# Side-chain substitutions in a minibinder for an HTH cro/C1-type protein

The target is an HTH cro/C1-type domain-containing protein, where HTH stands for helix-turn-helix.

Target sequence: MSDEALVKRLKVIVKEHGGQLALAGAIGVDQGFISKVINKKQDVSYYLIRKLCFQLKYSPEWLILGTGDKKINKPESAKLITEIQMMRTEMDILHARMRAYEMEIKELKDQLLLGERKTG

The site is mostly helical and mixes nonpolar surfaces with charged side chains. An 82-residue minibinder meets it mainly through binder helices 1, 3 and 4.

Starting binder sequence: MDVEEFKRLVERLERVIDTDPEEALEILERMLRIAREHGKDGDPIVFRVMLRLTKRYALYSLMETLPDEETGERILALIESD

The predicted pose of the binder on its target:
């Protein structure tokens, strides 16, 4: 991910609040800080992301990753937990499939070796 | 196997992710390394799930524990990495 995508979404936020000075006032930071970040003279920091997400209710997923809804709604944490649980289940299924294939391969190898083994 | 180690790390992560963001970060970094190693010659579907799961847990950690600036910046960097 490049800073360009994150800065682009930050510019959307700036526009929604009526400019850099207004946004800076809304989250209690210096306007010069916002200006430096917008002009890529300073990286977008965790500090700024924290303020936007917790004070103004922007979604960290949207801001950081560019996916999902722009604003936090009530089930933001529940949505993320649900996605995590679904992906854990998918990993378990994939892992079980891999083990089943390994066992099938072992059984086939054992069958081939029985054709060549003395007695076992 | 890398998938079994990844799953063990997920279990450890869930025990600490709500309370210890520094340990959570260490585990996430190991999960990311395993995902990247798997991505070299492994199954691309498994790779994608490993990578996405790691980043979703990292996002959860930021949202739920509000770590200090240093740890938070490192978790953010992990989410943004390829």
């Amino acid at each position: 991910m490049s800073d360009e995508a994150l800065v682009k979404r930050l510019k959307v936020i700036v526009k929604e609040h009526g400019g850099q000075l207004a946004l800076a006032g809304a989250i209690g930071v210096d306007q010069g800080f916002i200006s430096k970040v917008i002009n890529k003279k300073q990286d977008v920091s965790y500090y700024l992301i924290r303020k936007l997400c917790f004070q103004l209710k922007y979604s960290p997923e949207w801001l950081i990753l560019g996916t999902g809804d722009k604003k936090i709604n009530k089930p933001e944490s529940a949505k993320l937990i649900t996605e995590i649980q679904m992906m854990r289940t998918e990993m378990d299924i994939l892992h079980a499939r891999m083990r089943a294939y390994e066992m099938e391969i072992k059984e086939l190898k054992d069958q081939l070796l029985l054709g060549e083994r003395k007695t076992g | 196997m890398d998938v079994e180690e990844f799953k063990r790390l997920v279990e450890r992560l869930e025990r600490v992710i709500d309370t210890d963001p520094e340990e959570a970060l260490e585990i996430l970094e190991r999960m990311l390394r395993i995902a990247r190693e798997h991505g070299k010659d492994g199954d691309p579907i498994v790779f994608r799930v490993m990578l996405r799961l790691t980043k979703r847990y990292a996002l959860y950690s930021l949202m739920e524990t509000l770590p200090d600036e240093e740890t938070g910046e490192r978790i953010l960097a992990l989410i943004e990495s390829d």

All structures and binding outcomes here come from computation, not measurement. Each mutant is made from and compared with the reference, the best design so far, which is initially the starting binder.

## Lysine in place of Arg52

How does binder helix 3 take lysine in place of Arg52?

Result: Predicted binding is reduced. Arg52 only grazes target Met87, and lysine keeps its charge, so the contacts do not explain the loss. The mutant cannot be reliably placed on the target.

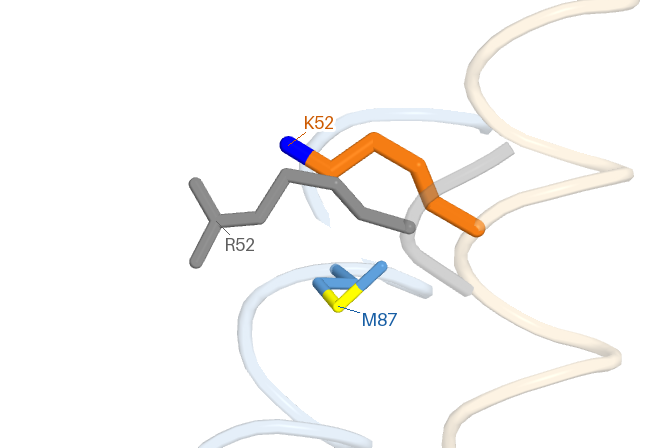
Lysine (orange) in place of binder Arg52 (gray), with target Met87 (blue). Only one of the repeated predictions is pictured each time, with dashes for its possible hydrogen bonds; the text counts only contacts that most of the models share.

## Tryptophan in place of Tyr60, methionine in place of Glu73

What follows from tryptophan at binder position 60, in helix 3, with methionine at 73, in helix 4?

Result: Predicted binding is about unchanged, and the reference stays. Tyr60 touches target Ile81, while the larger tryptophan also reaches target Leu80 and Ile84. Methionine loses Glu73's hydrogen bond to the backbone of target Tyr46. The effects may cancel, or both may be small.

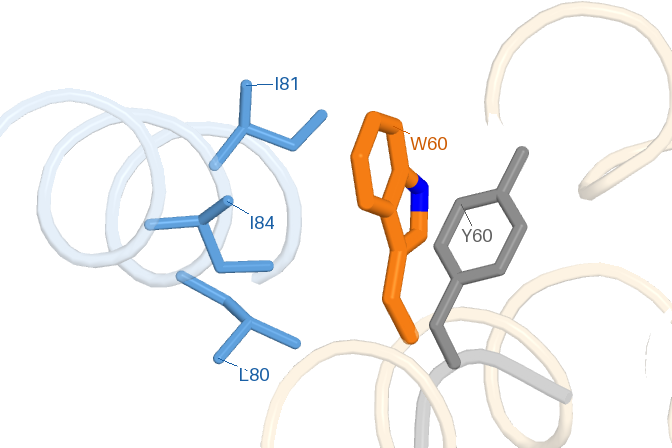
Tryptophan in place of binder Tyr60, with target Leu80, Ile81 and Ile84.

## Aspartate in place of Glu14, isoleucine in place of Glu73

How does the binder fare with aspartate at 14, in helix 1, and isoleucine at 73?

Result: This mutant is probably a poorer predicted binder. In the reference, Glu14 forms a salt bridge with target Arg88, and Glu73 lies against target Ser45 and Tyr46. The new contacts are uncertain, and neither substitution can be singled out.

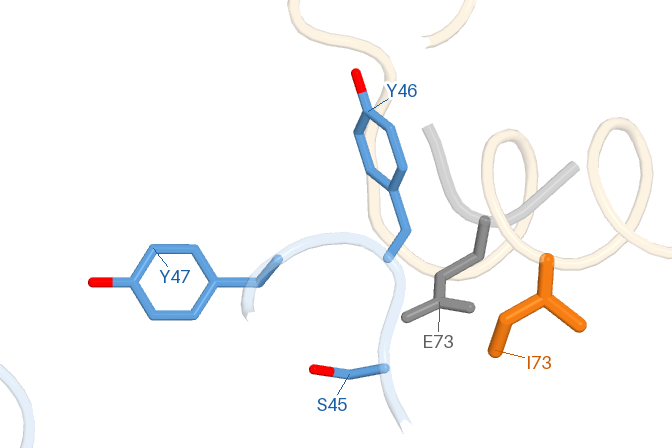
Isoleucine in place of binder Glu73, with target Ser45, Tyr46 and Tyr47.

## Tryptophan in place of Pro67

What does tryptophan do at position 67, in the loop after binder helix 3?

Result: It is predicted to be damaging. Pro67 rests against target Tyr46, and the mutant yields no dependable complex. Proline's rigid ring may shape the loop, or tryptophan may be too bulky.

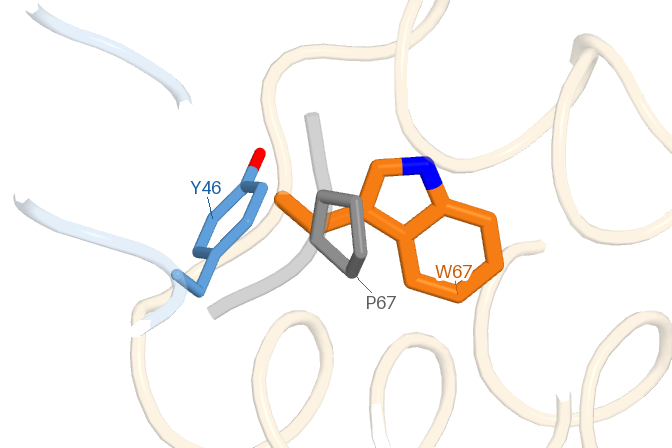
Tryptophan in place of binder Pro67, with target Tyr46.

## Aspartate in place of Arg56

What happens when aspartate reverses the charge at position 56 of binder helix 3?

Result: There is a predicted loss. Arg56 forms salt bridges with target Glu61 and Glu83 and touches target Met87. The mutant's placement is unresolved, but those two acids would plausibly repel aspartate.

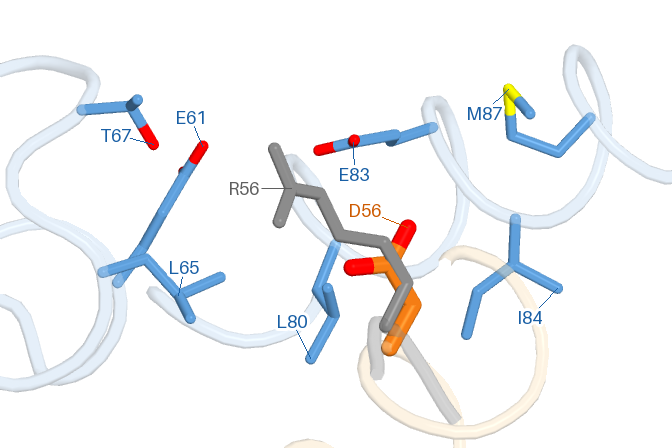
Aspartate in place of binder Arg56, with target Glu61, Glu83 and Met87.

## Phenylalanine in place of Glu73

How does phenylalanine alone at binder position 73 compare with glutamate?

Result: The mutant is inferior by the score, with no trustworthy model of its contacts. Phenylalanine cannot keep the hydrogen bond to the backbone of target Tyr46. The tolerated methionine mutant also lacks that bond, so the rigid ring may be the greater problem.

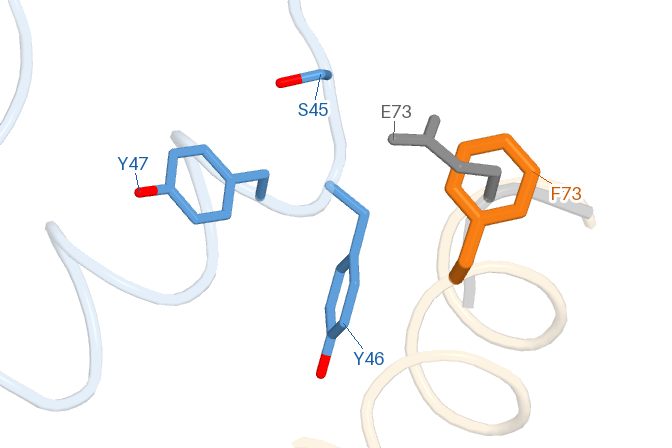
Phenylalanine in place of binder Glu73, with target Ser45, Tyr46 and Tyr47.

## Arginine in place of Lys7, leucine in place of Met63

What comes of two conservative binder substitutions, arginine at 7 in helix 1 and leucine at 63 in helix 3?

Result: Together they reduce predicted binding. Lys7 pairs with target Asp92 and hydrogen-bonds to target His95, while Met63 touches target Pro60. Either new shape might fit poorly, but without a reliable complex the cause stays open.

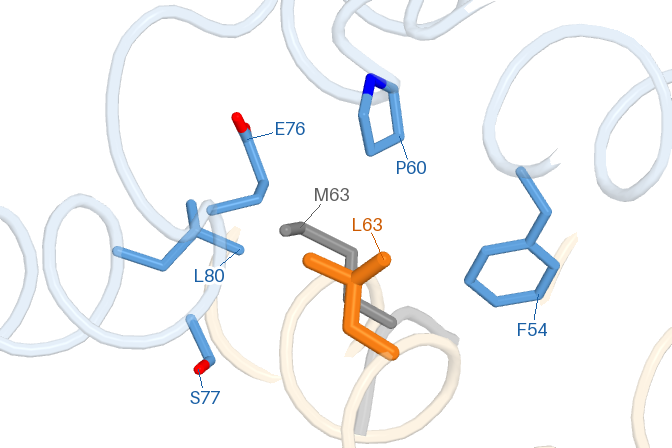
Leucine in place of binder Met63, with target Phe54, Pro60 and Glu76.

## Glutamate in place of Leu59

What is the effect of glutamate at position 59 of binder helix 3?

Result: The mutant is a poorer predicted binder, and its position on the target is uncertain. Leu59 sits against target Pro60, Glu61 and Leu80. Glutamate would likely bring charge onto a nonpolar patch, beside another acid.

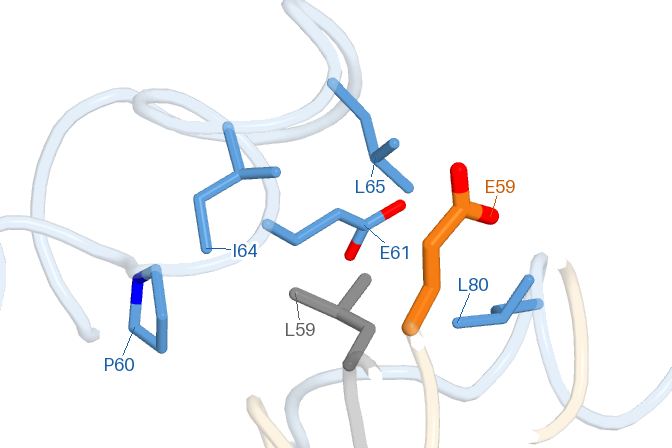
Glutamate in place of binder Leu59, with target Pro60, Glu61 and Leu80.

## Leucine in place of Glu80

What is the effect of leucine at position 80 of binder helix 4?

Result: There is a large predicted gain, and this mutant becomes the reference. Glu80 lies close to target Asp3, a like charge. Leucine only brushes target Val44 and Ile64, so relief of repulsion seems likelier than added packing as the cause. The binder also shifts, bringing its Leu13 and Glu14 against target Ile84.

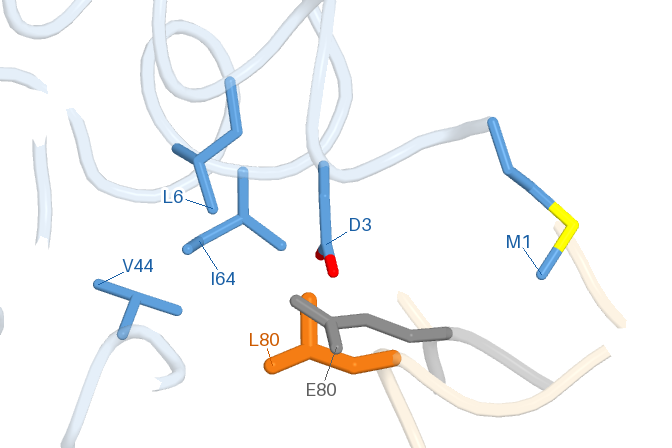
Leucine in place of binder Glu80, with target Asp3, Val44 and Ile64.

## Phenylalanine in place of Tyr60, leucine in place of Met63

How does binder helix 3 take phenylalanine at 60 together with leucine at 63?

Result: Predicted binding is reduced. In this reference, Tyr60 hydrogen-bonds to target Glu61, and Met63 nestles among target Tyr46, Ile49, Arg50, Cys53 and Pro60. The mutant shifts: phenylalanine, lacking the hydroxyl, moves to target Ser77, Leu80 and Ile81, and leucine meets only target Pro60 and Glu76. Either substitution could be responsible.

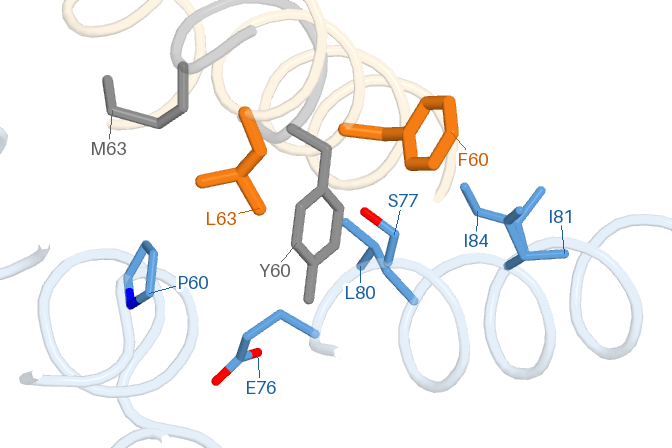
Phenylalanine and leucine in place of binder Tyr60 and Met63, the old binder overlaid on the new pose, with target Pro60, Glu76 and Leu80.

## Glutamate in place of Lys7, leucine in place of Ile17

What follows from glutamate at binder position 7 and leucine at loop position 17?

Result: The pair is predicted to be damaging. The salt bridge from Lys7 to target Asp92 gives way to neighboring negative charges. Leucine keeps isoleucine's contact with target Ile84 and adds target Leu80 and Ile81. Charge reversal is the likelier cause, though it is not tested alone.

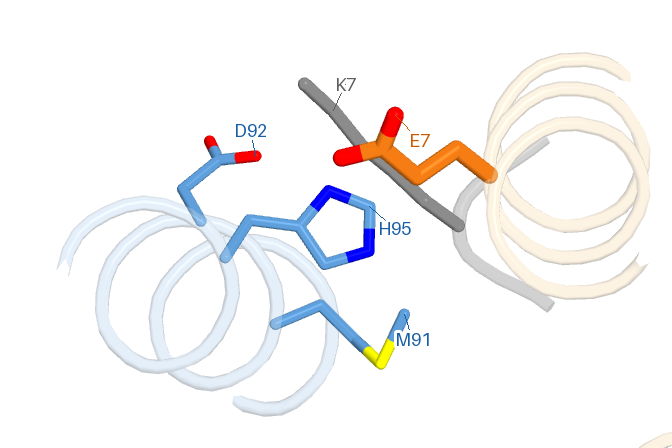
Glutamate in place of binder Lys7, with target Met91, Asp92 and His95.

## Asparagine in place of Glu73

How does the shorter, neutral asparagine fare at binder position 73?

Result: It is predicted to be tolerated, with no clear change, and is not kept. Asparagine gives up packing against target Ser45 and Tyr46 but retains the hydrogen bond to the latter's backbone. A negative charge appears unnecessary here.

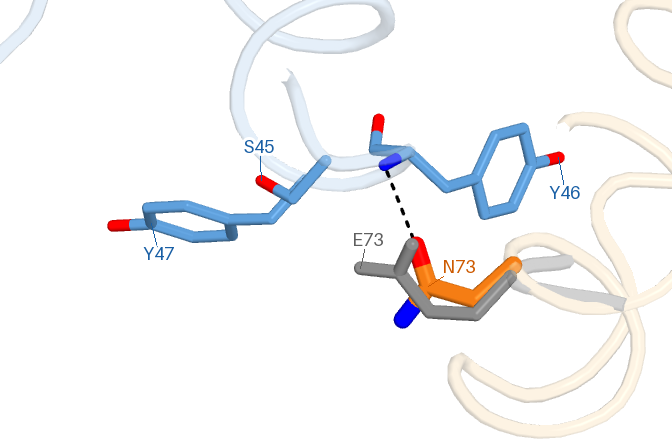
Asparagine in place of binder Glu73, with target Ser45, Tyr46 and Tyr47.

## Serine in place of Met63

What happens with serine at position 63 of binder helix 3?

Result: A predicted loss follows. Serine still touches target Pro60 but loses target Tyr46, Ile49, Arg50 and Cys53, and the binder shifts. Methionine's long, flexible, nonpolar chain probably fills space that serine cannot.

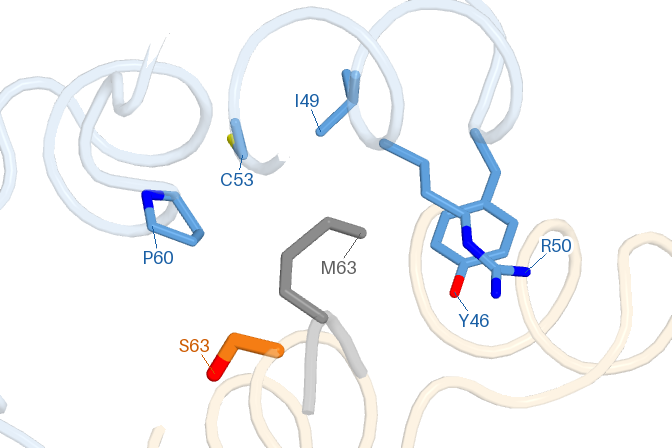
Serine in place of binder Met63, with target Ile49, Cys53 and Pro60.

## Phenylalanine in place of Glu64, arginine in place of Ala77

How does the binder fare with phenylalanine at 64, in helix 3, and arginine at 77, in helix 4?

Result: Predicted binding is improved, and both substitutions enter the reference. Phenylalanine trades a salt bridge with target Lys74 for packing against target Glu76, Ser77 and Leu80. Where alanine has no lasting contact, arginine forms salt bridges with target Asp3 and Asp43 and a hydrogen bond to the backbone of target Val44. The binder also shifts, and this mutant alone cannot apportion the credit.

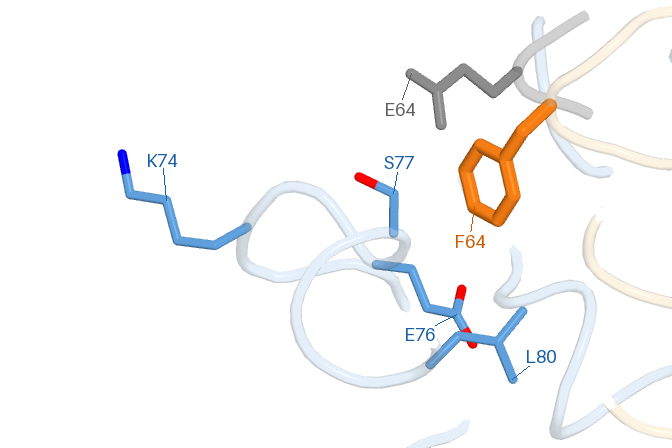
Phenylalanine in place of binder Glu64, with target Lys74, Glu76, Ser77 and Leu80.

## Aspartate in place of Glu73, alanine in place of Arg77

What if binder position 73 becomes aspartate while 77 returns to alanine?

Result: Predicted binding is essentially unchanged, so the reference keeps Glu73 and Arg77. Aspartate preserves the hydrogen bond to target Tyr46, while alanine loses arginine's contacts. This suggests that binder Phe64 supplies much of the preceding gain, unless aspartate is compensating.

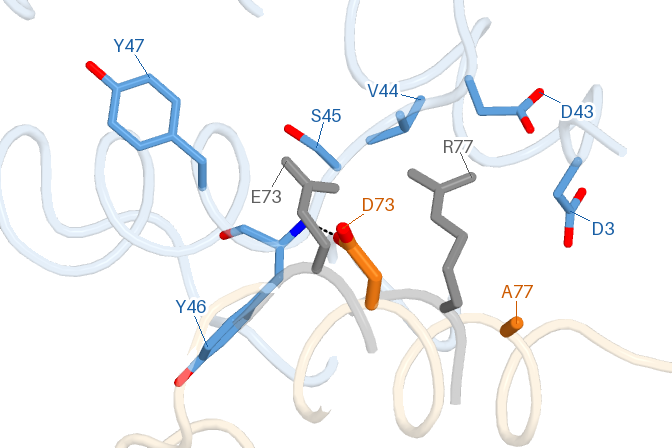
Aspartate and alanine in place of binder Glu73 and Arg77, with target Asp3, Asp43 and Tyr46.

## Phenylalanine in place of Glu4, tyrosine in place of Leu80

What do phenylalanine at 4 and tyrosine at 80, near opposite ends of the binder chain, do together?

Result: They make a poorer predicted binder. Phenylalanine has less contact with target His95 than Glu4 does. Tyrosine keeps leucine's contact with target Leu6 and adds packing and a backbone hydrogen bond at target Ile64, which binder Leu76 no longer touches. The contacts do not settle which substitution costs more.

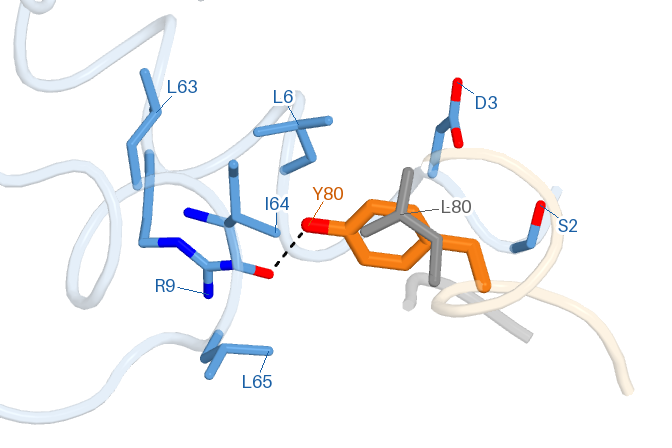
Tyrosine in place of binder Leu80, with target Leu6 and Ile64.

## Leucine in place of His38

How does binder helix 2 take leucine at position 38?

Result: The mutant is about level by the score and is not carried forward. Neither side chain makes lasting contact with the target, which probably explains the indifference.

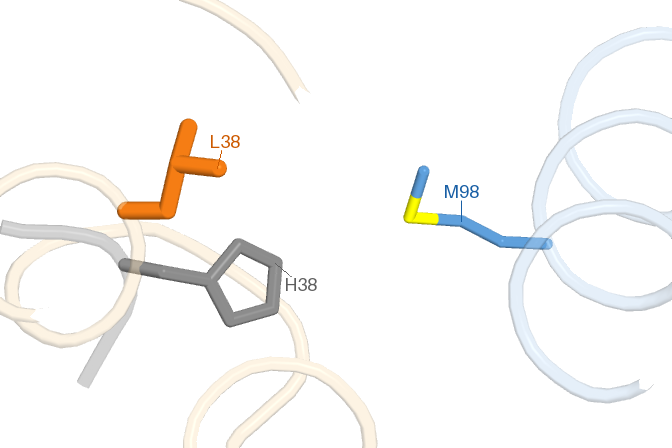
Leucine in place of binder His38, with target Met98.

## Aspartate in place of Glu14, glutamate in place of Ile45

What follows from aspartate at binder position 14 with glutamate at 45, in helix 3?

Result: The mutant is a better predicted binder and becomes the reference. Aspartate maintains the salt bridge with target Arg88. Glutamate keeps isoleucine's contact with target Leu94 and adds a salt bridge with target Arg97. That new pairing is a plausible cause, although neither substitution is tested alone.

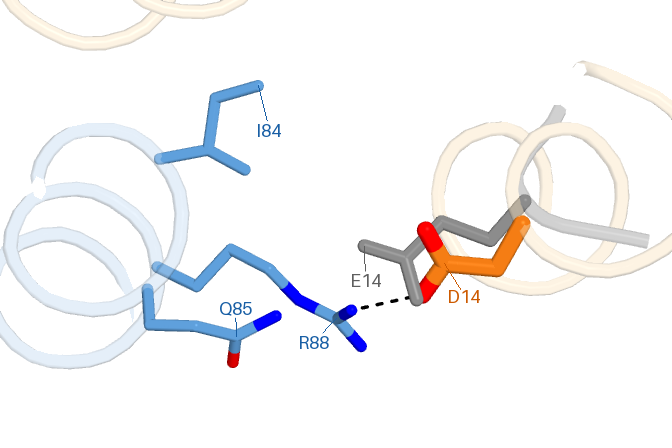
Aspartate in place of binder Glu14, with target Ile84, Gln85 and Arg88.

## The final design and what the target wants

This last reference is the best overall and a far better predicted binder than the start. It carries Asp14, Glu45, Phe64, Arg77 and Leu80.

Final binder sequence: MDVEEFKRLVERLDRVIDTDPEEALEILERMLRIAREHGKDGDPEVFRVMLRLTKRYALYSLMFTLPDEETGERILRLILSD

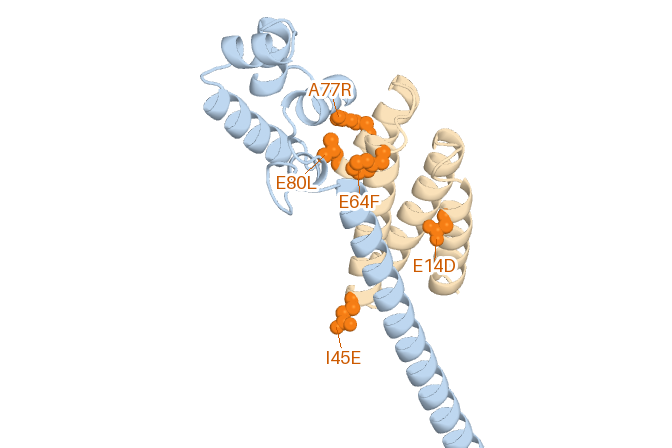
The final complex, with the target pale blue, the binder pale orange and side chains that differ from the start as orange spheres.

The predictions favor a nonpolar center on binder helix 3: leucine at 59 and a long methionine at 63 around target Pro60, and probably an aromatic ring at 64 against target Leu80. Around it they favor complementary charges, with binder Arg56 facing target Glu61 and Glu83, binder Lys7 facing target Asp92, and binder acids at 14 and 45 facing target Arg88 and Arg97. Binder position 73 accepts glutamate, aspartate or asparagine as a partner for the backbone of target Tyr46, while binder Arg77 appears dispensable.

The predictions also favor keeping binder Arg52 and Pro67, and avoiding phenylalanine at 73 or serine at 63. Above all, they favor keeping binder acids away from target acids, as at binder positions 56, 59 and probably 7, and most clearly at 80, where neutral leucine is preferred.